Q: The target is a DUF2584 domain-containing protein from Bacillaceae: MTMPLTMEWTITTEGKEKRVQEKENTFTLTLQGYQVFPLEQELHVYRYSQDEHVGKAQVKELHWAKGKTTITYQLISLYSVN

The starting binder is an antibody Fv, numbered sequentially along each chain: VH: QVQLQESGPGLVKPSETLSLTCTVSGFSVSKGMWHWVRQAPGKGLEWLGVIHDFGKTHYNTPFTSRLTISVDTSKNQFSLKLSSVTAADTAVYYCARIRFLYFDHWGQGTLVTVSS VL: EIVLTQSPDFQSVTPKEKVTITCRASQSIELDLHWYQQKPDQSPKLLIKHDSKLESGIPSRFSGSGSGTDFTLTINSLEAEDAATYYCQQQDLKAVTFGQGTKLEIK

Where do the two meet?

A: Mainly along the target strand from Gln74 to Tyr79 and the loop after it. The light chain also reaches target Arg19, Glu24 and Asn25, while the heavy chain forms salt bridges with target Glu42 and Lys56. Every structure and outcome here comes from a prediction model, and none has been confirmed by experiment. Each round is compared with the template, the best design so far.

Q: What comes of threonine in place of light-chain Asp32, with arginine in place of light-chain His50?

A: Asp32 forms a salt bridge with target Arg19 and hydrogen bonds with target Asn25, while His50 rests against target Glu24. The pair ranks far worse, and the model cannot place the antibody confidently. Losing the salt bridge may contribute, but either substitution could be responsible.

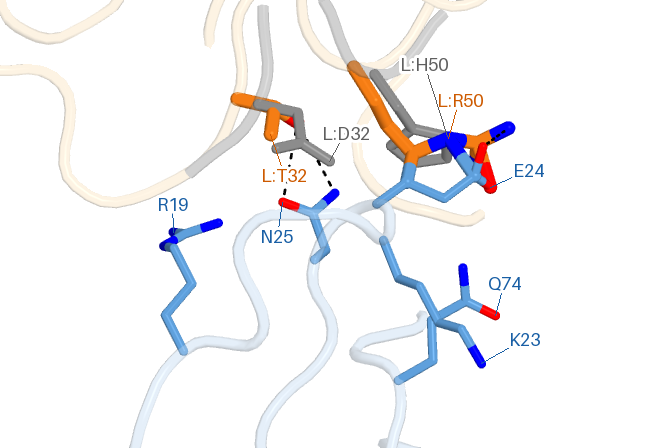
Light-chain Arg50 and Thr32 in place of His50 and Asp32, near target Arg19, Glu24 and Asn25, with old side chains gray, new ones orange and target residues blue. Each close-up shows one of several predicted models, with close polar atoms joined by dashes; the text counts only contacts that most of the models share.

Q: And tyrosine in place of heavy-chain Phe100, with isoleucine in place of light-chain Asp32?

A: Phe100 lies against target Gln74 and Ile76, sharing a backbone hydrogen bond with the latter, and Asp32 holds target Arg19 and Asn25. This variant is predicted to bind far worse. No reliable pose emerges. Isoleucine cannot supply aspartate's charge, though this round alone cannot assign blame.

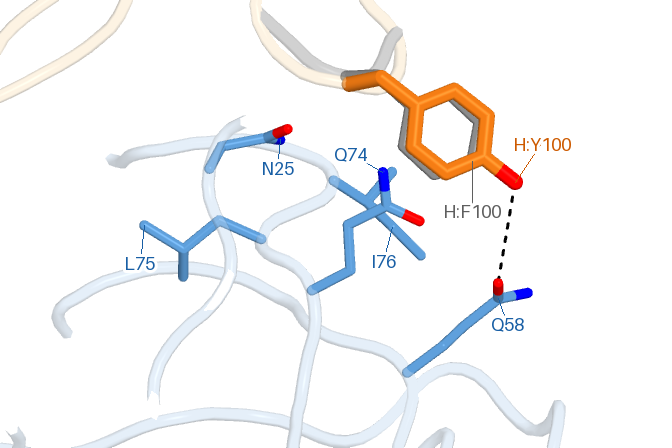
Tyrosine in place of heavy-chain Phe100, beside target Gln74 and Ile76.

Q: What about valine in place of light-chain His50?

A: The histidine touches target Glu24. Replacing it is predicted to be strongly deleterious, and the binding geometry becomes uncertain. A short, nonpolar side chain is probably a poor partner for that acidic loop residue.

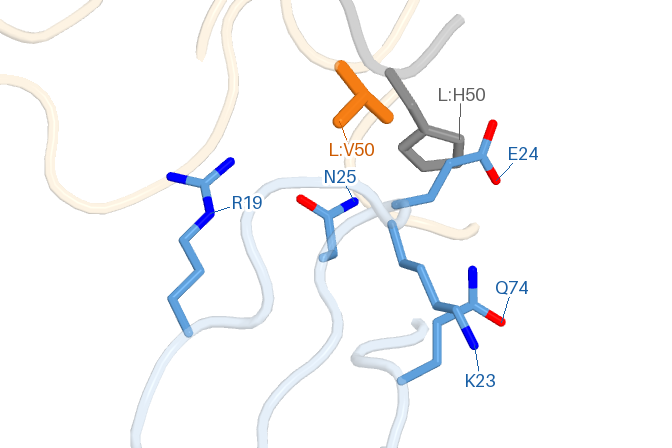
Valine in place of light-chain His50, near target Glu24 and Asn25.

Q: How does tryptophan in place of heavy-chain Leu101 fare, with tyrosine in place of light-chain His50?

A: Leu101 nestles against target Leu75, Ser77 and Leu78, and His50 meets target Glu24. The result is far inferior by the score, with no dependable pose. Both replacements are larger, so crowding at either site is plausible.

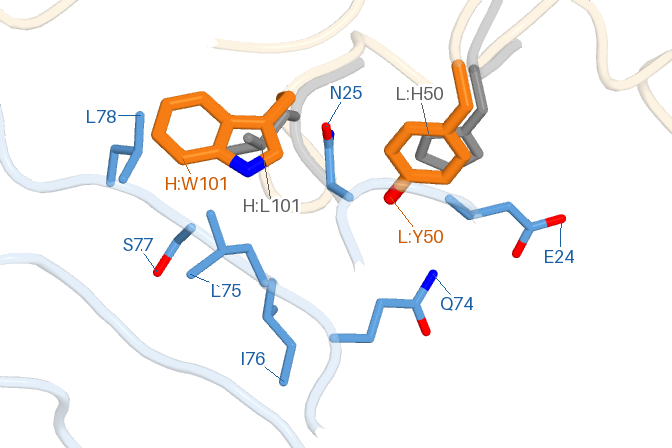
Heavy-chain Trp101 and light-chain Tyr50 in place of Leu101 and His50, overlaid on the template's pose near target Glu24, Leu75 and Leu78.

Q: Suppose we put aspartate in place of heavy-chain Arg99 and serine in place of light-chain Asp92?

A: Arg99 pairs with target Glu42 and leans on target Ile76, whereas Asp92 only grazes target Leu78 and Ser80. The variant ranks far worse. Its contacts are uncertain, but an acid facing Glu42 could turn attraction into repulsion. The serine's share is unknown.

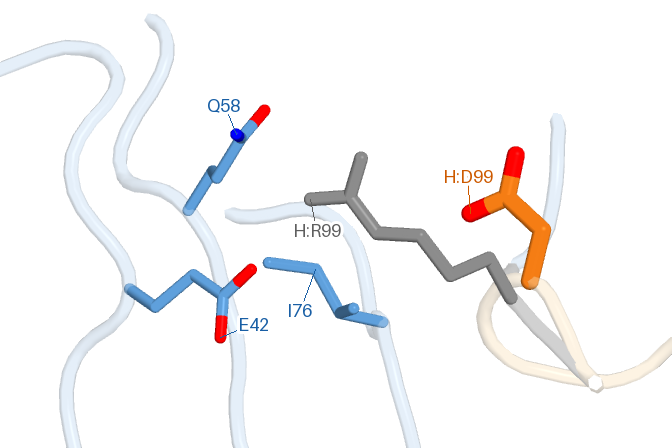
Aspartate in place of heavy-chain Arg99, overlaid on the template's pose near target Glu42 and Ile76.

Q: What about leucine in place of Phe100 and isoleucine in place of Leu101, both in the heavy chain?

A: Together the original residues cover the target strand from Gln74 to Leu78. Predicted binding is far worse, and the complex has no trustworthy arrangement. Both substitutions stay hydrophobic, which suggests that shape matters at one or both positions.

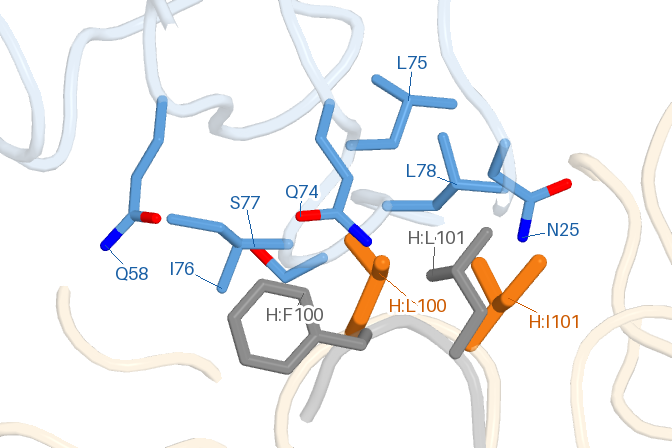
Heavy-chain Leu100 and Ile101 in place of Phe100 and Leu101, overlaid on the template's pose along target Gln74 to Leu78.

Q: And tyrosine in place of heavy-chain Phe100 by itself?

A: Phe100, as before, contacts target Gln74 and Ile76. This variant ranks better and becomes the template. Tyrosine keeps the same packing and backbone hydrogen bond, so the contacts do not explain the gain. The result does point to light-chain Ile32 as the problem in the second round.

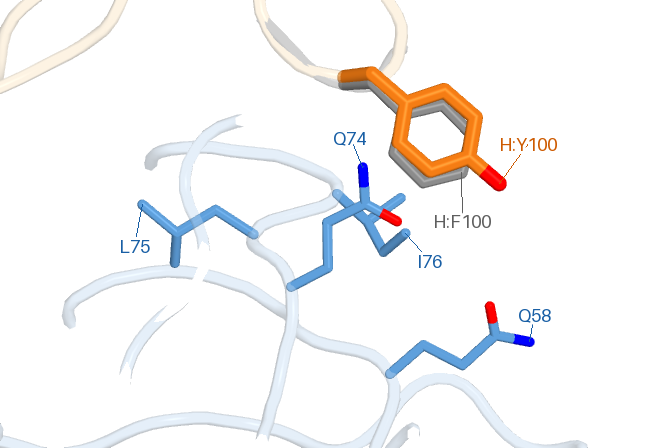
Tyrosine in place of heavy-chain Phe100, with target Gln58, Gln74, Leu75 and Ile76.

Q: What happens with phenylalanine in place of heavy-chain Leu101 and leucine in place of light-chain Glu30?

A: Leu101 touches target Leu75, Ser77 and Leu78, and the backbone of Glu30 hydrogen bonds to target Arg19. The combination is far inferior by the score and cannot be positioned reliably. The ring may be too bulky, or losing a negative charge near Arg19 may hurt.

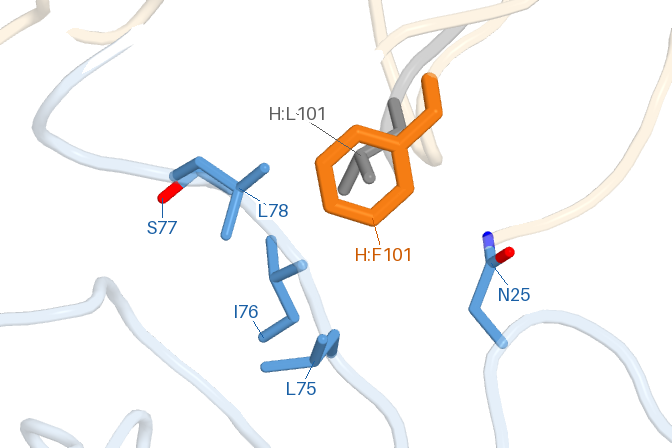
Phenylalanine in place of heavy-chain Leu101, near target Leu75, Ser77 and Leu78.

Q: How about lysine in place of heavy-chain His52?

A: In this template, His52 sits against target Tyr79 and Ser80. The lysine variant is predicted to bind far worse. Its pose is unresolved, but a flexible, charged chain presumably cannot reproduce the fit of a compact ring against Tyr79.

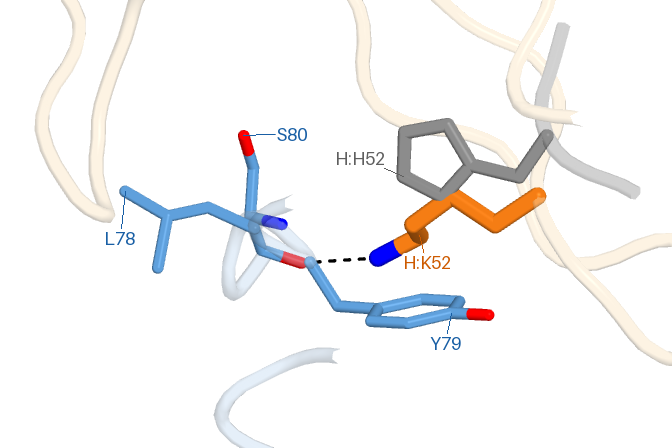
Lysine in place of heavy-chain His52, beside target Tyr79 and Ser80.

Q: And asparagine in place of heavy-chain Arg99, with isoleucine in place of heavy-chain Tyr100?

A: Both original residues touch target Ile76, with Arg99 also bridging to target Glu42 and Tyr100 meeting target Gln74. This round is predicted to be strongly deleterious and yields no convincing pose. It removes a positive charge and an aromatic ring, and either loss could matter.

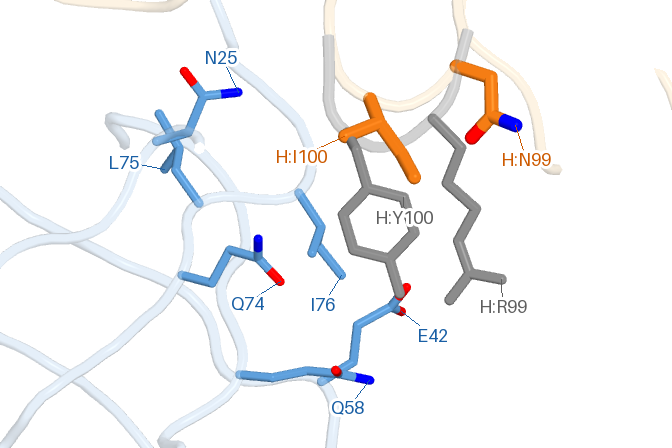
Heavy-chain Ile100 and Asn99 in place of Tyr100 and Arg99, near target Glu42, Gln74 and Ile76.

Q: What of valine in place of heavy-chain Tyr100, with glutamate in place of light-chain Asp32?

A: Tyr100 lies along target Gln74 and Ile76, and Asp32 links target Arg19 and Asn25. The design ranks far worse, leaving its contacts in doubt. Glutamate keeps the charge but may reach too far, while valine may cover too little of the strand.

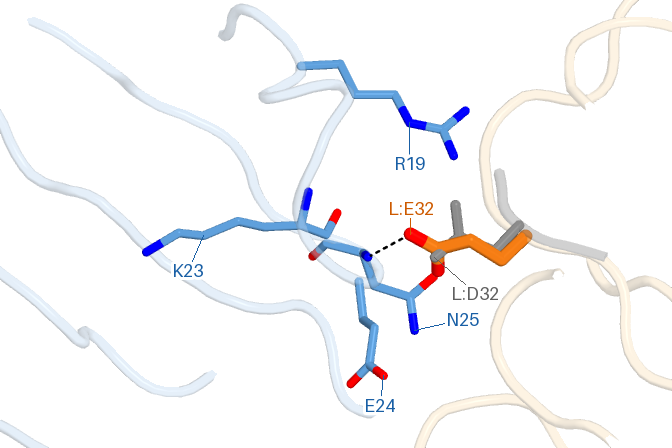
Glutamate in place of light-chain Asp32, near target Arg19 and Asn25.

Q: How does leucine in place of heavy-chain Arg99 do, with asparagine in place of light-chain Asp32?

A: Arg99 and Asp32 form salt bridges with target Glu42 and Arg19, respectively. By the score this variant is far inferior, and no pose is credible. Removing both charges is a likely cause, though their separate costs are unknown.

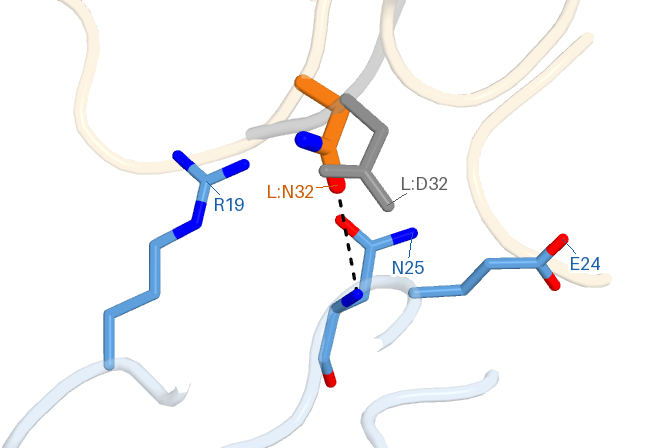
Asparagine in place of light-chain Asp32, with target Arg19, Glu24 and Asn25.

Q: What about asparagine in place of heavy-chain Thr57 and glutamate in place of heavy-chain Leu101?

A: Thr57 has no consistent contact with the target, while Leu101 meets target Leu75, Ser77 and Leu78. The pair is predicted to bind far worse, without a settled pose. Putting a charge beside two leucines is probably costly, although the asparagine cannot be cleared.

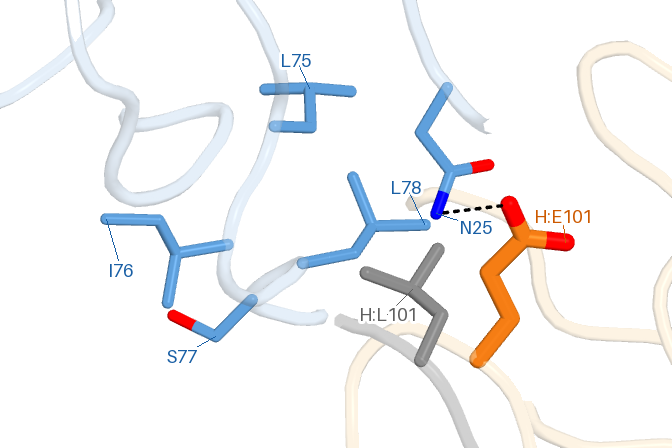
Glutamate in place of heavy-chain Leu101, near target Leu75, Ser77 and Leu78.

Q: And asparagine in place of heavy-chain His58, with tyrosine in place of light-chain Leu31?

A: His58 touches target Ser80, and Leu31 rests on target Asn25, Phe27 and Leu75. This design is superior by the score, so both substitutions join Tyr100 in the template. Asn58 contacts target Ser80 and Asn82. Tyr31 keeps the leucine's partners and adds target Leu78, while heavy-chain Leu101 loses touch with target Leu75. The ring may cover this hydrophobic patch more fully, and asparagine may suit the polar loop, but neither can be credited alone.

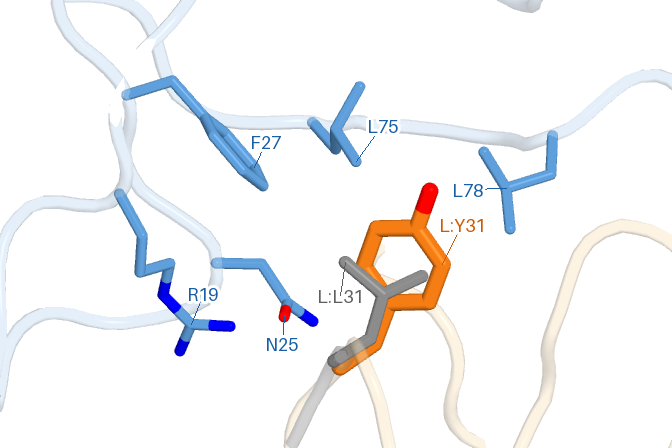
Tyrosine in place of light-chain Leu31, among target Asn25, Phe27, Leu75 and Leu78.

Q: What does leucine in place of light-chain Gln91 do?

A: Gln91 lies against target Leu78. The substitution ranks far worse, and the antibody's placement becomes unreliable. That contact does not explain the loss, since leucine should suit a hydrophobic neighbor. Perhaps glutamine helps to shape the antibody's own loops.

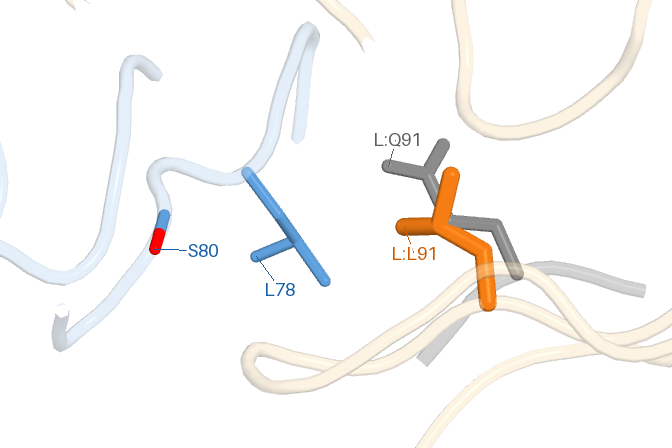
Leucine in place of light-chain Gln91, near target Leu78 and Ser80.

Q: And leucine in place of heavy-chain Met33?

A: Met33 contacts target Ser77 and Tyr79. The substitution is predicted to be roughly neutral, so the template keeps methionine. Leucine touches the same residues, apparently offering similar hydrophobic packing.

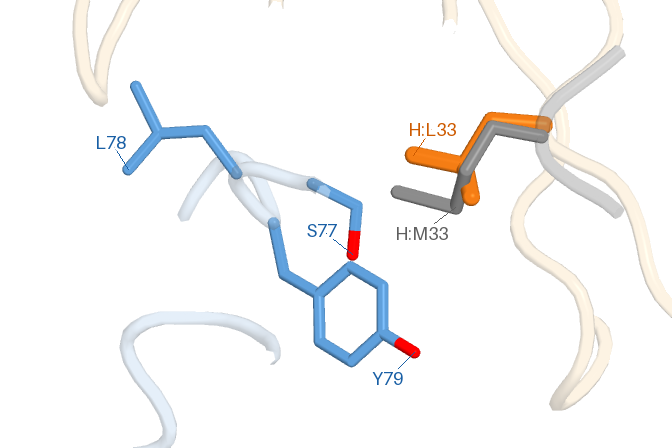
Leucine in place of heavy-chain Met33, beside target Ser77 and Tyr79.

Q: What about phenylalanine in place of heavy-chain Met33, with asparagine in place of heavy-chain Phe54?

A: Met33 meets target Ser77 and Tyr79, and in this template Phe54 touches target His44 and Tyr79. The pair ranks far better and is carried forward. Phe33 retains methionine's partners, Asn54 keeps only Tyr79, and heavy-chain Asp53 now packs against Tyr79 too. Moving the aromatic bulk may let the loops fit more closely around that tyrosine, though neither substitution is tested alone.

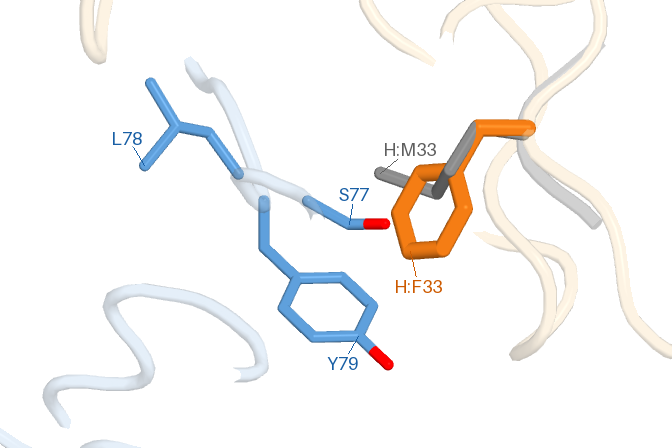
Phenylalanine in place of heavy-chain Met33, beside target Ser77, Leu78 and Tyr79.

Q: Which design stands highest overall?

A: The one with heavy-chain Phe33, Asn54, Asn58 and Tyr100 and light-chain Tyr31: VH: QVQLQESGPGLVKPSETLSLTCTVSGFSVSKGFWHWVRQAPGKGLEWLGVIHDNGKTNYNTPFTSRLTISVDTSKNQFSLKLSSVTAADTAVYYCARIRYLYFDHWGQGTLVTVSS VL: EIVLTQSPDFQSVTPKEKVTITCRASQSIEYDLHWYQQKPDQSPKLLIKHDSKLESGIPSRFSGSGSGTDFTLTINSLEAEDAATYYCQQQDLKAVTFGQGTKLEIK

It ranks far better than the start, and its interface is predicted with confidence. In this model, heavy-chain Asn58 hydrogen bonds to target Ser80 and Asn82.

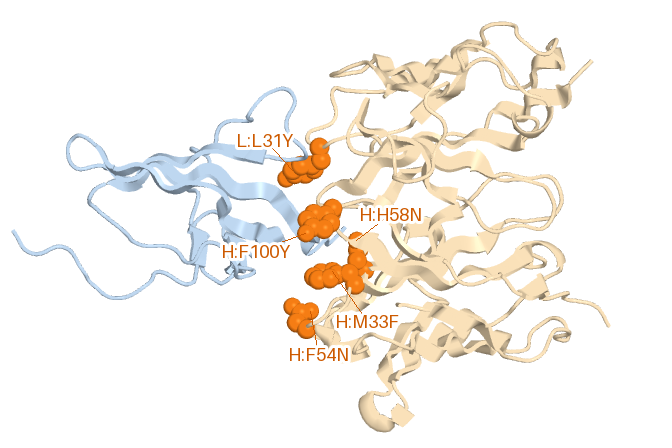
The whole final complex, with the target pale blue, the binder pale orange and the side chains that differ from the start as orange spheres.

Q: So what does this target want from a binder?

A: The predictions favor close packing along its strand, largely by rings. That means heavy-chain Tyr100 against target Gln74 and Ile76, heavy-chain Leu101 against target Ser77 and Leu78, and heavy-chain Phe33 and His52 around target Tyr79. Light-chain Tyr31 covers target Phe27, Leu75 and Leu78, and small polar asparagines fit at heavy-chain positions 54 and 58. Of the retained substitutions, only Tyr100 has support on its own, since the others come in pairs.

Around that core, the favored designs keep complementary charges: heavy-chain Arg99 and Asp53 opposite target Glu42 and Lys56, and light-chain Asp32 and Lys53 opposite target Arg19 and Glu24.

The clearest things to avoid are lysine in place of heavy-chain His52, valine in place of light-chain His50, leucine in place of light-chain Gln91 and isoleucine in place of light-chain Asp32. Every variant that alters light-chain Asp32 or heavy-chain Arg99 or Leu101 ranks far worse, even with similar chemistry. Each also carries another substitution, but the predictions favor leaving those residues as they are.